Side chains at the interface between an antibody Fv and a HicB antitoxin

The target is a type II toxin-antitoxin system HicB family antitoxin from Roseococcus, or possibly one domain of it: MTETLSYPAELTVRAEGVTIAFPDFPEVTAWGVDEGEALSKGAEVLRSALWDALNDGMILPVPSEPGERPVVSVVI

The starting binder is an antibody Fv: VH: EVQLLESGGGLVQPGGSLRLSCAASGISDVFGGGMYWVRQAPGKGLEWIGSIYSRRRSNTYYADSAKGRFTISRDNSKNTLYLQMNSLRAEDTAVYYCARPDRRNIFAFGLWGQGTLVTVSS VL: DIQMTQSPSSLSASVGDRVTITCQASESVYSFAFAWYQQKPGKAPKLLIYRASSLESGVPSRFSGSGSGTDFTLTISSLQPEDFATYYCQQKDFWRGMRITFGGGTKVEIK

Predicted structure:
Amino acid sequence: MTETLSYPAELTVRAEGVTIAFPDFPEVTAWGVDEGEALSKGAEVLRSALWDALNDGMILPVPSEPGERPVVSVVI
Amino acid sequence: EVQLLESGGGLVQPGGSLRLSCAASGISDVFGGGMYWVRQAPGKGLEWIGSIYSRRRSNTYYADSAKGRFTISRDNSKNTLYLQMNSLRAEDTAVYYCARPDRRNIFAFGLWGQGTLVTVSS
Amino acid sequence: DIQMTQSPSSLSASVGDRVTITCQASESVYSFAFAWYQQKPGKAPKLLIYRASSLESGVPSRFSGSGSGTDFTLTISSLQPEDFATYYCQQKDFWRGMRITFGGGTKVEIK
């Protein structure tokens, strides 16, 4: 919660795997062979993007309402 | 080792202007975590004044008490942070510190200068 | 704007006492962006605790931090003569102008 930054994710199932994207970070995407790997890789890429934004003094977007989308939490 | 040294403080009349400098030495990553101005009026607490993240458009942020009167800038070739203070008031009398993160912890100030005193008085 | 309220504003204590200082934020803040500082007269502040509970290098283990959300605590388990100082909490936000707020300070005096 207050020890992590959390954002909703969208998973898209394809014939050859799963893509993950973040509505609040359009340029953050990843791919995995299944949902577990997509979530894991997505969290890693999200963490890197958040770290870069914070180091550059960029205001972070307020997380979108998750609805039924999974929430990805990362440690900074 | 990284060191911060403020200069430019002194006595100025109300309505006057003053430019403070903060020279950073020993720092290799001038963009990581930003550079910060914090002041402390005599007998009072710490007040954040503003910040600069100097990589791109030099994103700058100001406390409400500073907006419109103070400007933060940075000369990356000299590793020097500036605070231009205009329209000074008696309540701007304070010790002015520059500060920054000293390692990978960008949320807290491990490095502080010694401070420079600004006195705004008739 | 997030307000940071420290309690107490001052206290008197004896060497060896357990001292507890609290900081309350007007809204939830991130623990990883919460810090405690010590300041002695005529000196710049010194970082004690970052990430709410992590001890800065060179800081004695008698200092500890805890808390999350709106309520944070700095504890000195056995007060030493060199610990008589003023203590400040600090938070940083990331979504409303990168603002930084310090608490009003807690002065720890010799009894």

Binder residues carry H: or L: for the heavy or light chain, target residues have no prefix, and numbering is sequential along each chain. All structures and changes in binding described here come from computation, not measurement.

The site combines the target's N-terminal stretch, its C-terminal end at Ile76, and a helix bearing Trp51, Leu54, Asn55 and Asp56 that runs into a loop at Gly57. The heavy chain mainly covers the helix and its exit, CDR-L3 follows the loop, and CDR-L1 meets the N-terminal stretch. Each variant is built on and compared with the template, the best design so far.

L:F94M, in CDR-L3, leaves predicted binding about the same. Like phenylalanine, methionine lies against Leu54 and Leu60 and makes a main-chain hydrogen bond with Leu60. A flexible hydrophobic side chain seems able to replace the ring, but brings no advantage and is not kept.

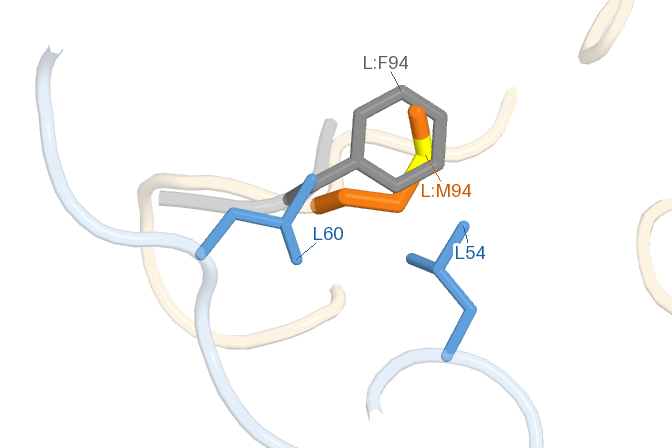
L:F94M beside Leu54 and Leu60, with the old side chain gray, the new one orange and target residues blue. Each close-up shows one of several predicted models, with close polar atoms joined by dashes; only those that persist from model to model count as bonds in the text.

L:Y30T/L:W95I is computed to be unfavorable. In the template, L:Tyr30 of CDR-L1 rests on Thr2 and Leu5, while L:Trp95 of CDR-L3 grazes Ile59, Leu60 and Val62. Losing two aromatic surfaces may be the cost, but the variant has no reliable modelled placement from which to judge.

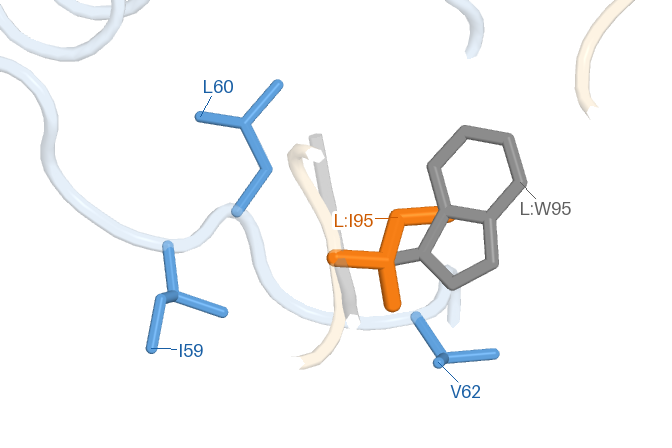
L:W95I with target Ile59, Leu60 and Val62.

With H:G32S, in CDR-H1, the modelled interaction is essentially unchanged. Serine turns a glancing contact with Asn55 into a hydrogen bond, which may only repay the cost of taking both groups away from water. The template stays as it is.

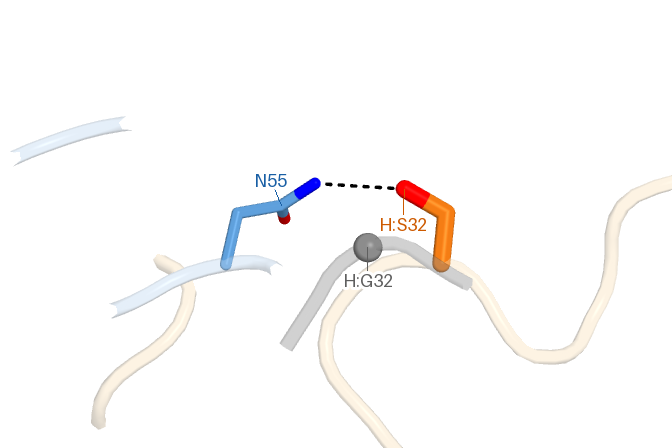
H:G32S beside target Asn55.

The neighboring mutation H:G33S is computed to be neutral and is not adopted. This serine also bonds to Asn55, which glycine only skims, and L:Ser31 gains a hydrogen bond to Glu3. Extra polar contacts need not improve predicted binding.

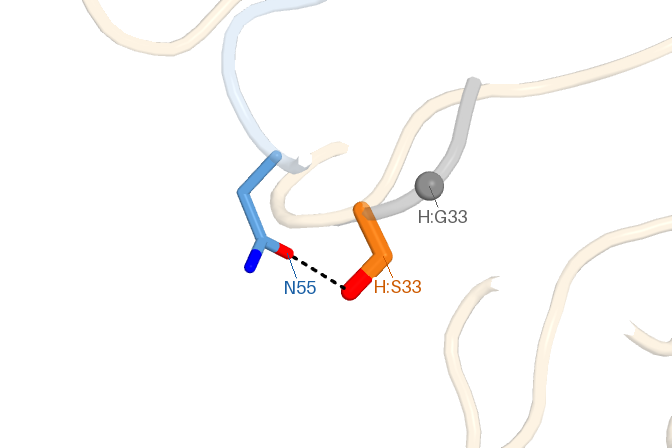
H:G33S beside target Asn55.

H:Y53N/H:R104F is predicted to bind more weakly. H:Tyr53 of CDR-H2 covers Asp56 and Gly57 in the template, whereas H:Arg104 of CDR-H3 hardly reaches Trp51. Glycine leaves backbone exposed for a flat ring to lie on, so asparagine may be too small, but the variant's placement is uncertain and either mutation could be responsible.

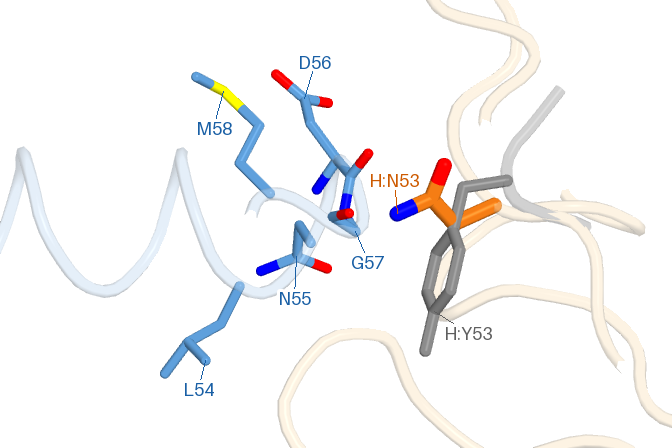
H:Y53N near target Leu54 through Met58, with the variant superposed on the template's pose.

H:Y53N/L:Y30V is predicted to destabilize the complex. It removes both the ring over Asp56 and Gly57 and the ring over Thr2 and Leu5. The new contacts cannot be assigned with confidence, though shorter side chains would plausibly cover less of each patch.

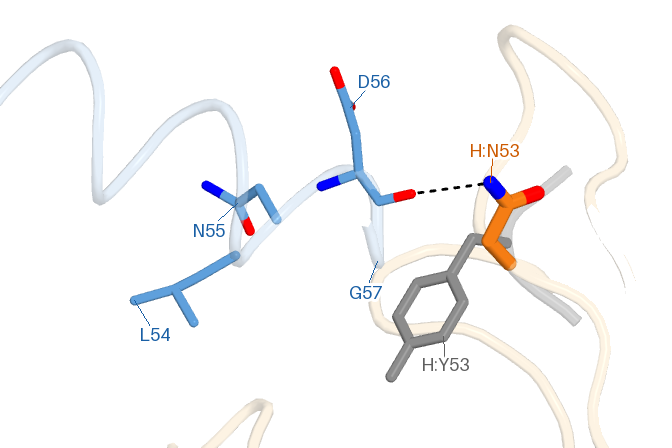
H:Y53N with target Leu54, Asn55, Asp56 and Gly57.

For H:Y53D/L:Y30L, the modelled interaction gets weaker. The same tyrosines are lost, again with no dependable structure. Aspartate might be repelled by Asp56, and leucine, although hydrophobic, lacks tyrosine's flat face and hydroxyl.

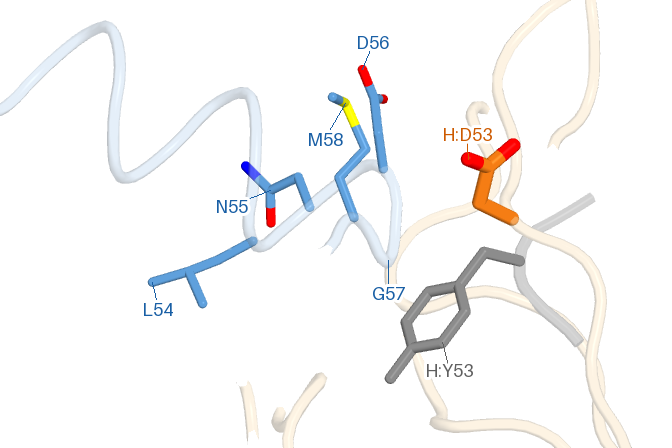
H:Y53D with target Leu54 through Met58.

H:G32T/L:Y30S is computed to be unfavorable. Threonine adds a branched side chain near Asn55, and serine replaces the ring on Thr2 and Leu5; where they settle is unclear. Every variant so far that lacks L:Tyr30 fares worse, which suggests that it matters, although none changes it alone.

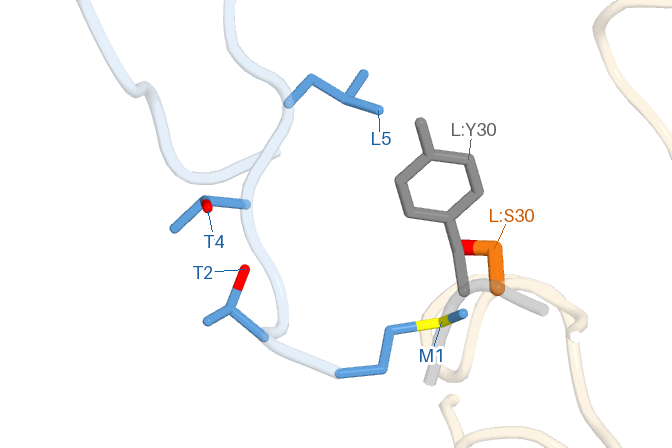
L:Y30S with target Met1, Thr2, Thr4 and Leu5.

L:W95Y is predicted to bind more tightly and becomes the template. Where tryptophan only brushes the target loop, tyrosine lies along Leu60, Pro61, Val62 and Pro63. The smaller ring apparently fits this nonpolar stretch better, and prolines are good partners for aromatic faces. The gain comes despite the loss of a salt bridge between H:Arg55 and Asp56.

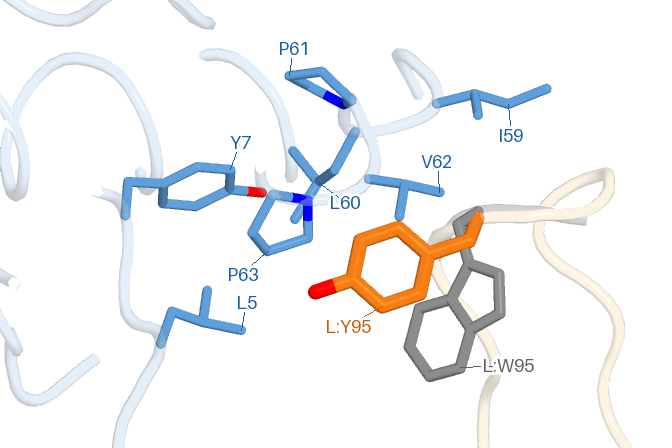
L:W95Y with target Leu5, Tyr7 and Ile59 through Pro63.

On this template, H:G33Y/H:A108G weakens the modelled interaction. The backbone of H:Gly33 now hydrogen-bonds to Asn55, but tyrosine there holds no lasting contact. Position H:108, in CDR-H3, has none before or after. The salt bridge to Asp56 returns, while L:Tyr95 loses Pro63. A bulky residue may keep CDR-H1 from approaching the helix, though the new glycine could also loosen CDR-H3.

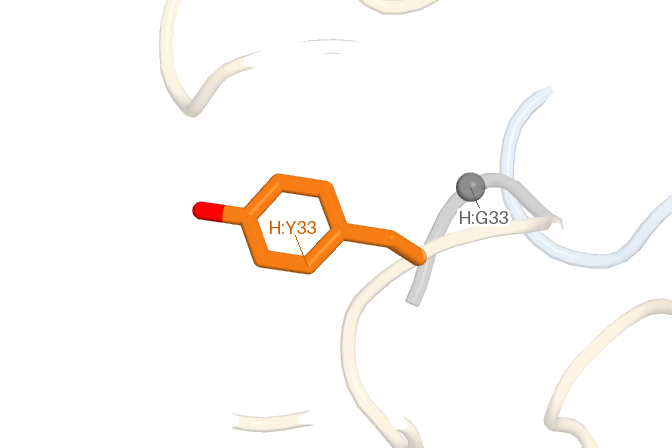
H:G33Y, with the old binder superposed on the new pose and no target residue near enough to draw.

H:G32S/H:R104D is predicted to stabilize the complex, and both mutations are carried forward. The contacts do little to explain this: serine, like glycine, only skims Asn55 here, and aspartate just reaches Trp51, where arginine has no persistent contact. H:G32S alone is neutral on the starting design, but the background has changed, so the credit stays with the pair.

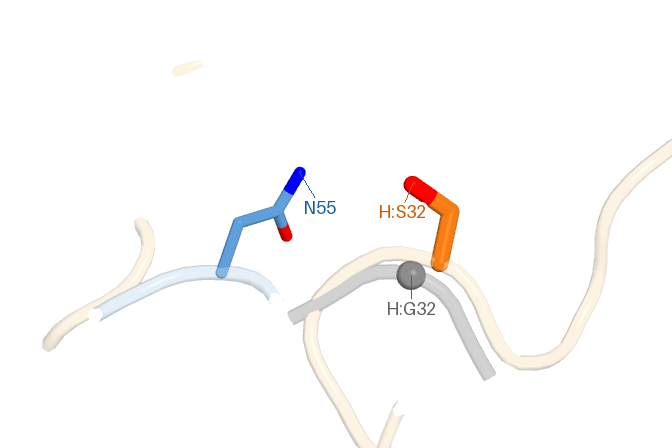
H:G32S next to target Asn55.

H:G33F/L:G97K is computed to be strongly unfavorable. The backbone hydrogen bond from H:Gly33 to Asn55 disappears, as does the faint contact of L:Gly97, in CDR-L3, with Ile59. Neither new side chain engages the target. These loops may need glycine's compactness or flexibility, though the two effects cannot be separated.

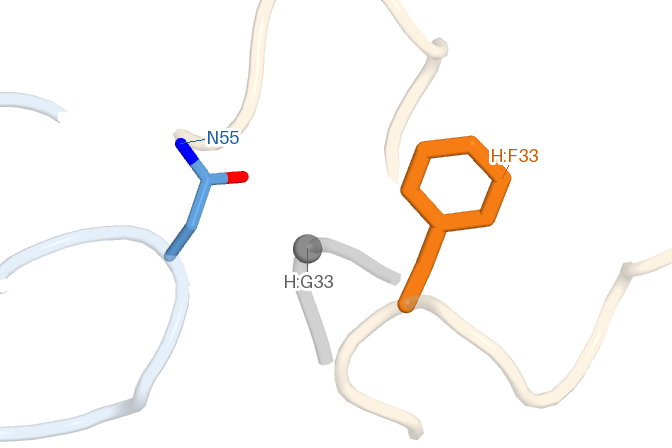
H:G33F with target Asn55.

H:Y53Q is predicted to bind much more weakly. Glutamine sits on Gly57 and Met58 instead of Asp56 and Gly57. Hydrogen bonds are lost from H:Gly33 to Asn55, and from H:Asn59 and H:Tyr61 to the backbone of Asp56 and Gly57. New contacts, including a bond from H:Ser54 to Asp56, do not compensate. This single mutation suggests that the ring holds the surrounding polar network in register.

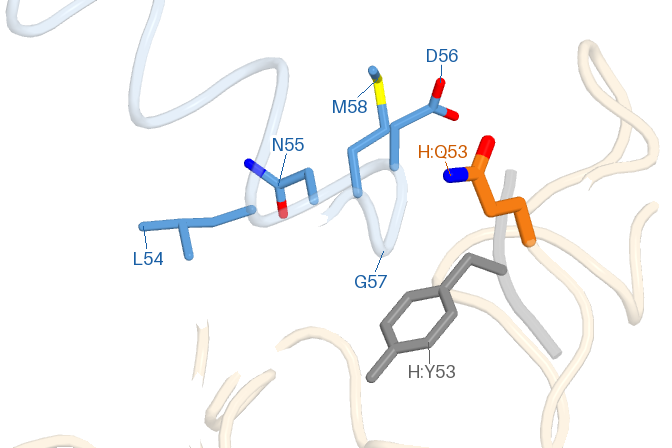
H:Y53Q with target Leu54 through Met58.

With H:M35L/L:F32Y, the modelled interaction gets stronger, and the pair joins the template. In CDR-L1, L:Tyr32 keeps phenylalanine's contact with Glu3 and exchanges Leu5 for Val75. Nearby, L:Tyr30 gains packing against Glu3 and Thr4 and a hydrogen bond to the Glu3 backbone. CDR-L1 may be better seated, but H:Leu35, which like methionine makes no sustained target contact, could contribute indirectly.

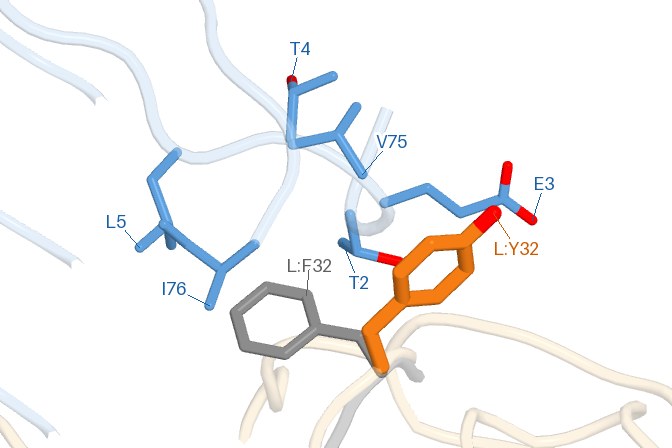
L:F32Y with target Thr2 through Leu5, Val75 and Ile76.

H:Y53R/L:F94M is predicted to destabilize the complex greatly. It replaces the ring on Asp56 and Gly57 and the ring on Leu5, Leu54 and Leu60, and no trustworthy arrangement emerges. Because the starting design tolerates L:F94M, suspicion falls on arginine, despite the acidic Asp56 nearby.

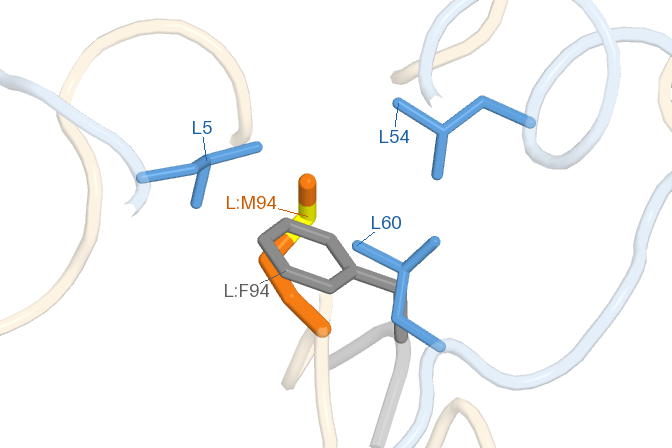
L:F94M among target Leu5, Leu54 and Leu60.

L:V29S makes the modelled interaction far weaker. Valine itself only grazes Thr2, and serine has no stable contact. However, the adjacent L:Tyr30 loses its packing against Thr2 and Thr4 and its bond to the Glu3 backbone. Valine probably supports the shape of CDR-L1 in a way that a small polar residue cannot.

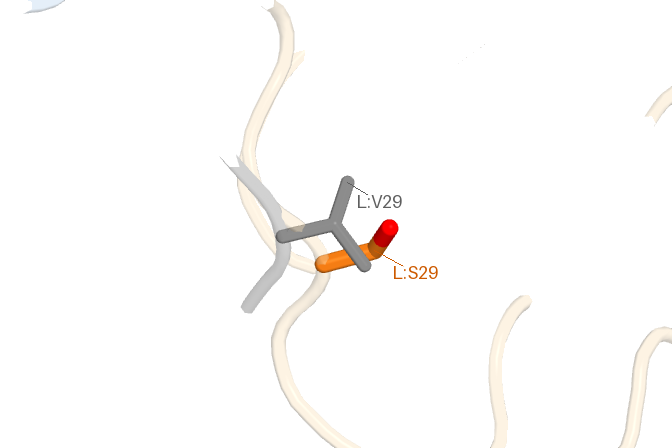
L:V29S, with no target residue close enough to show.

The best design carries H:G32S/H:M35L/H:R104D/L:F32Y/L:W95Y and is predicted to bind far more tightly than the start, with a confidently modelled interface: VH: EVQLLESGGGLVQPGGSLRLSCAASGISDVFSGGLYWVRQAPGKGLEWIGSIYSRRRSNTYYADSAKGRFTISRDNSKNTLYLQMNSLRAEDTAVYYCARPDRDNIFAFGLWGQGTLVTVSS VL: DIQMTQSPSSLSASVGDRVTITCQASESVYSYAFAWYQQKPGKAPKLLIYRASSLESGVPSRFSGSGSGTDFTLTISSLQPEDFATYYCQQKDFYRGMRITFGGGTKVEIK

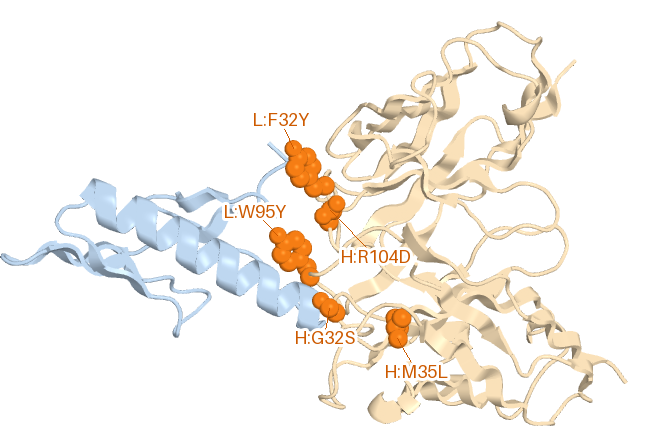
The final complex, with the target pale blue, the binder pale orange and side chains that differ from the start as orange spheres.

Against this target, the predictions favor tyrosines spread across the site: H:Tyr53 over Asp56 and Gly57, L:Tyr95 along Leu60 to Pro63, and L:Tyr30 and L:Tyr32 bridging the two termini. Hydrophobic side chains surround Leu54, supplied by H:Ile106, H:Phe107, L:Met98 and L:Phe94, where methionine is tolerated in the starting design. Hydrogen bonds to the target backbone, including those from H:Gly33, H:Asn59, H:Tyr61, L:Ser31 and L:Arg51, complete the interface.

The predictions argue against replacing H:Tyr53 with a nonaromatic polar residue or the supporting L:Val29 with serine. Less directly, since the evidence comes from paired mutations, they disfavor losing L:Tyr30 or placing a ring at H:33. Overall, they favor well-fitted rings on well-supported loops over simply adding a hydrogen bond to Asn55 or preserving the salt bridge to Asp56.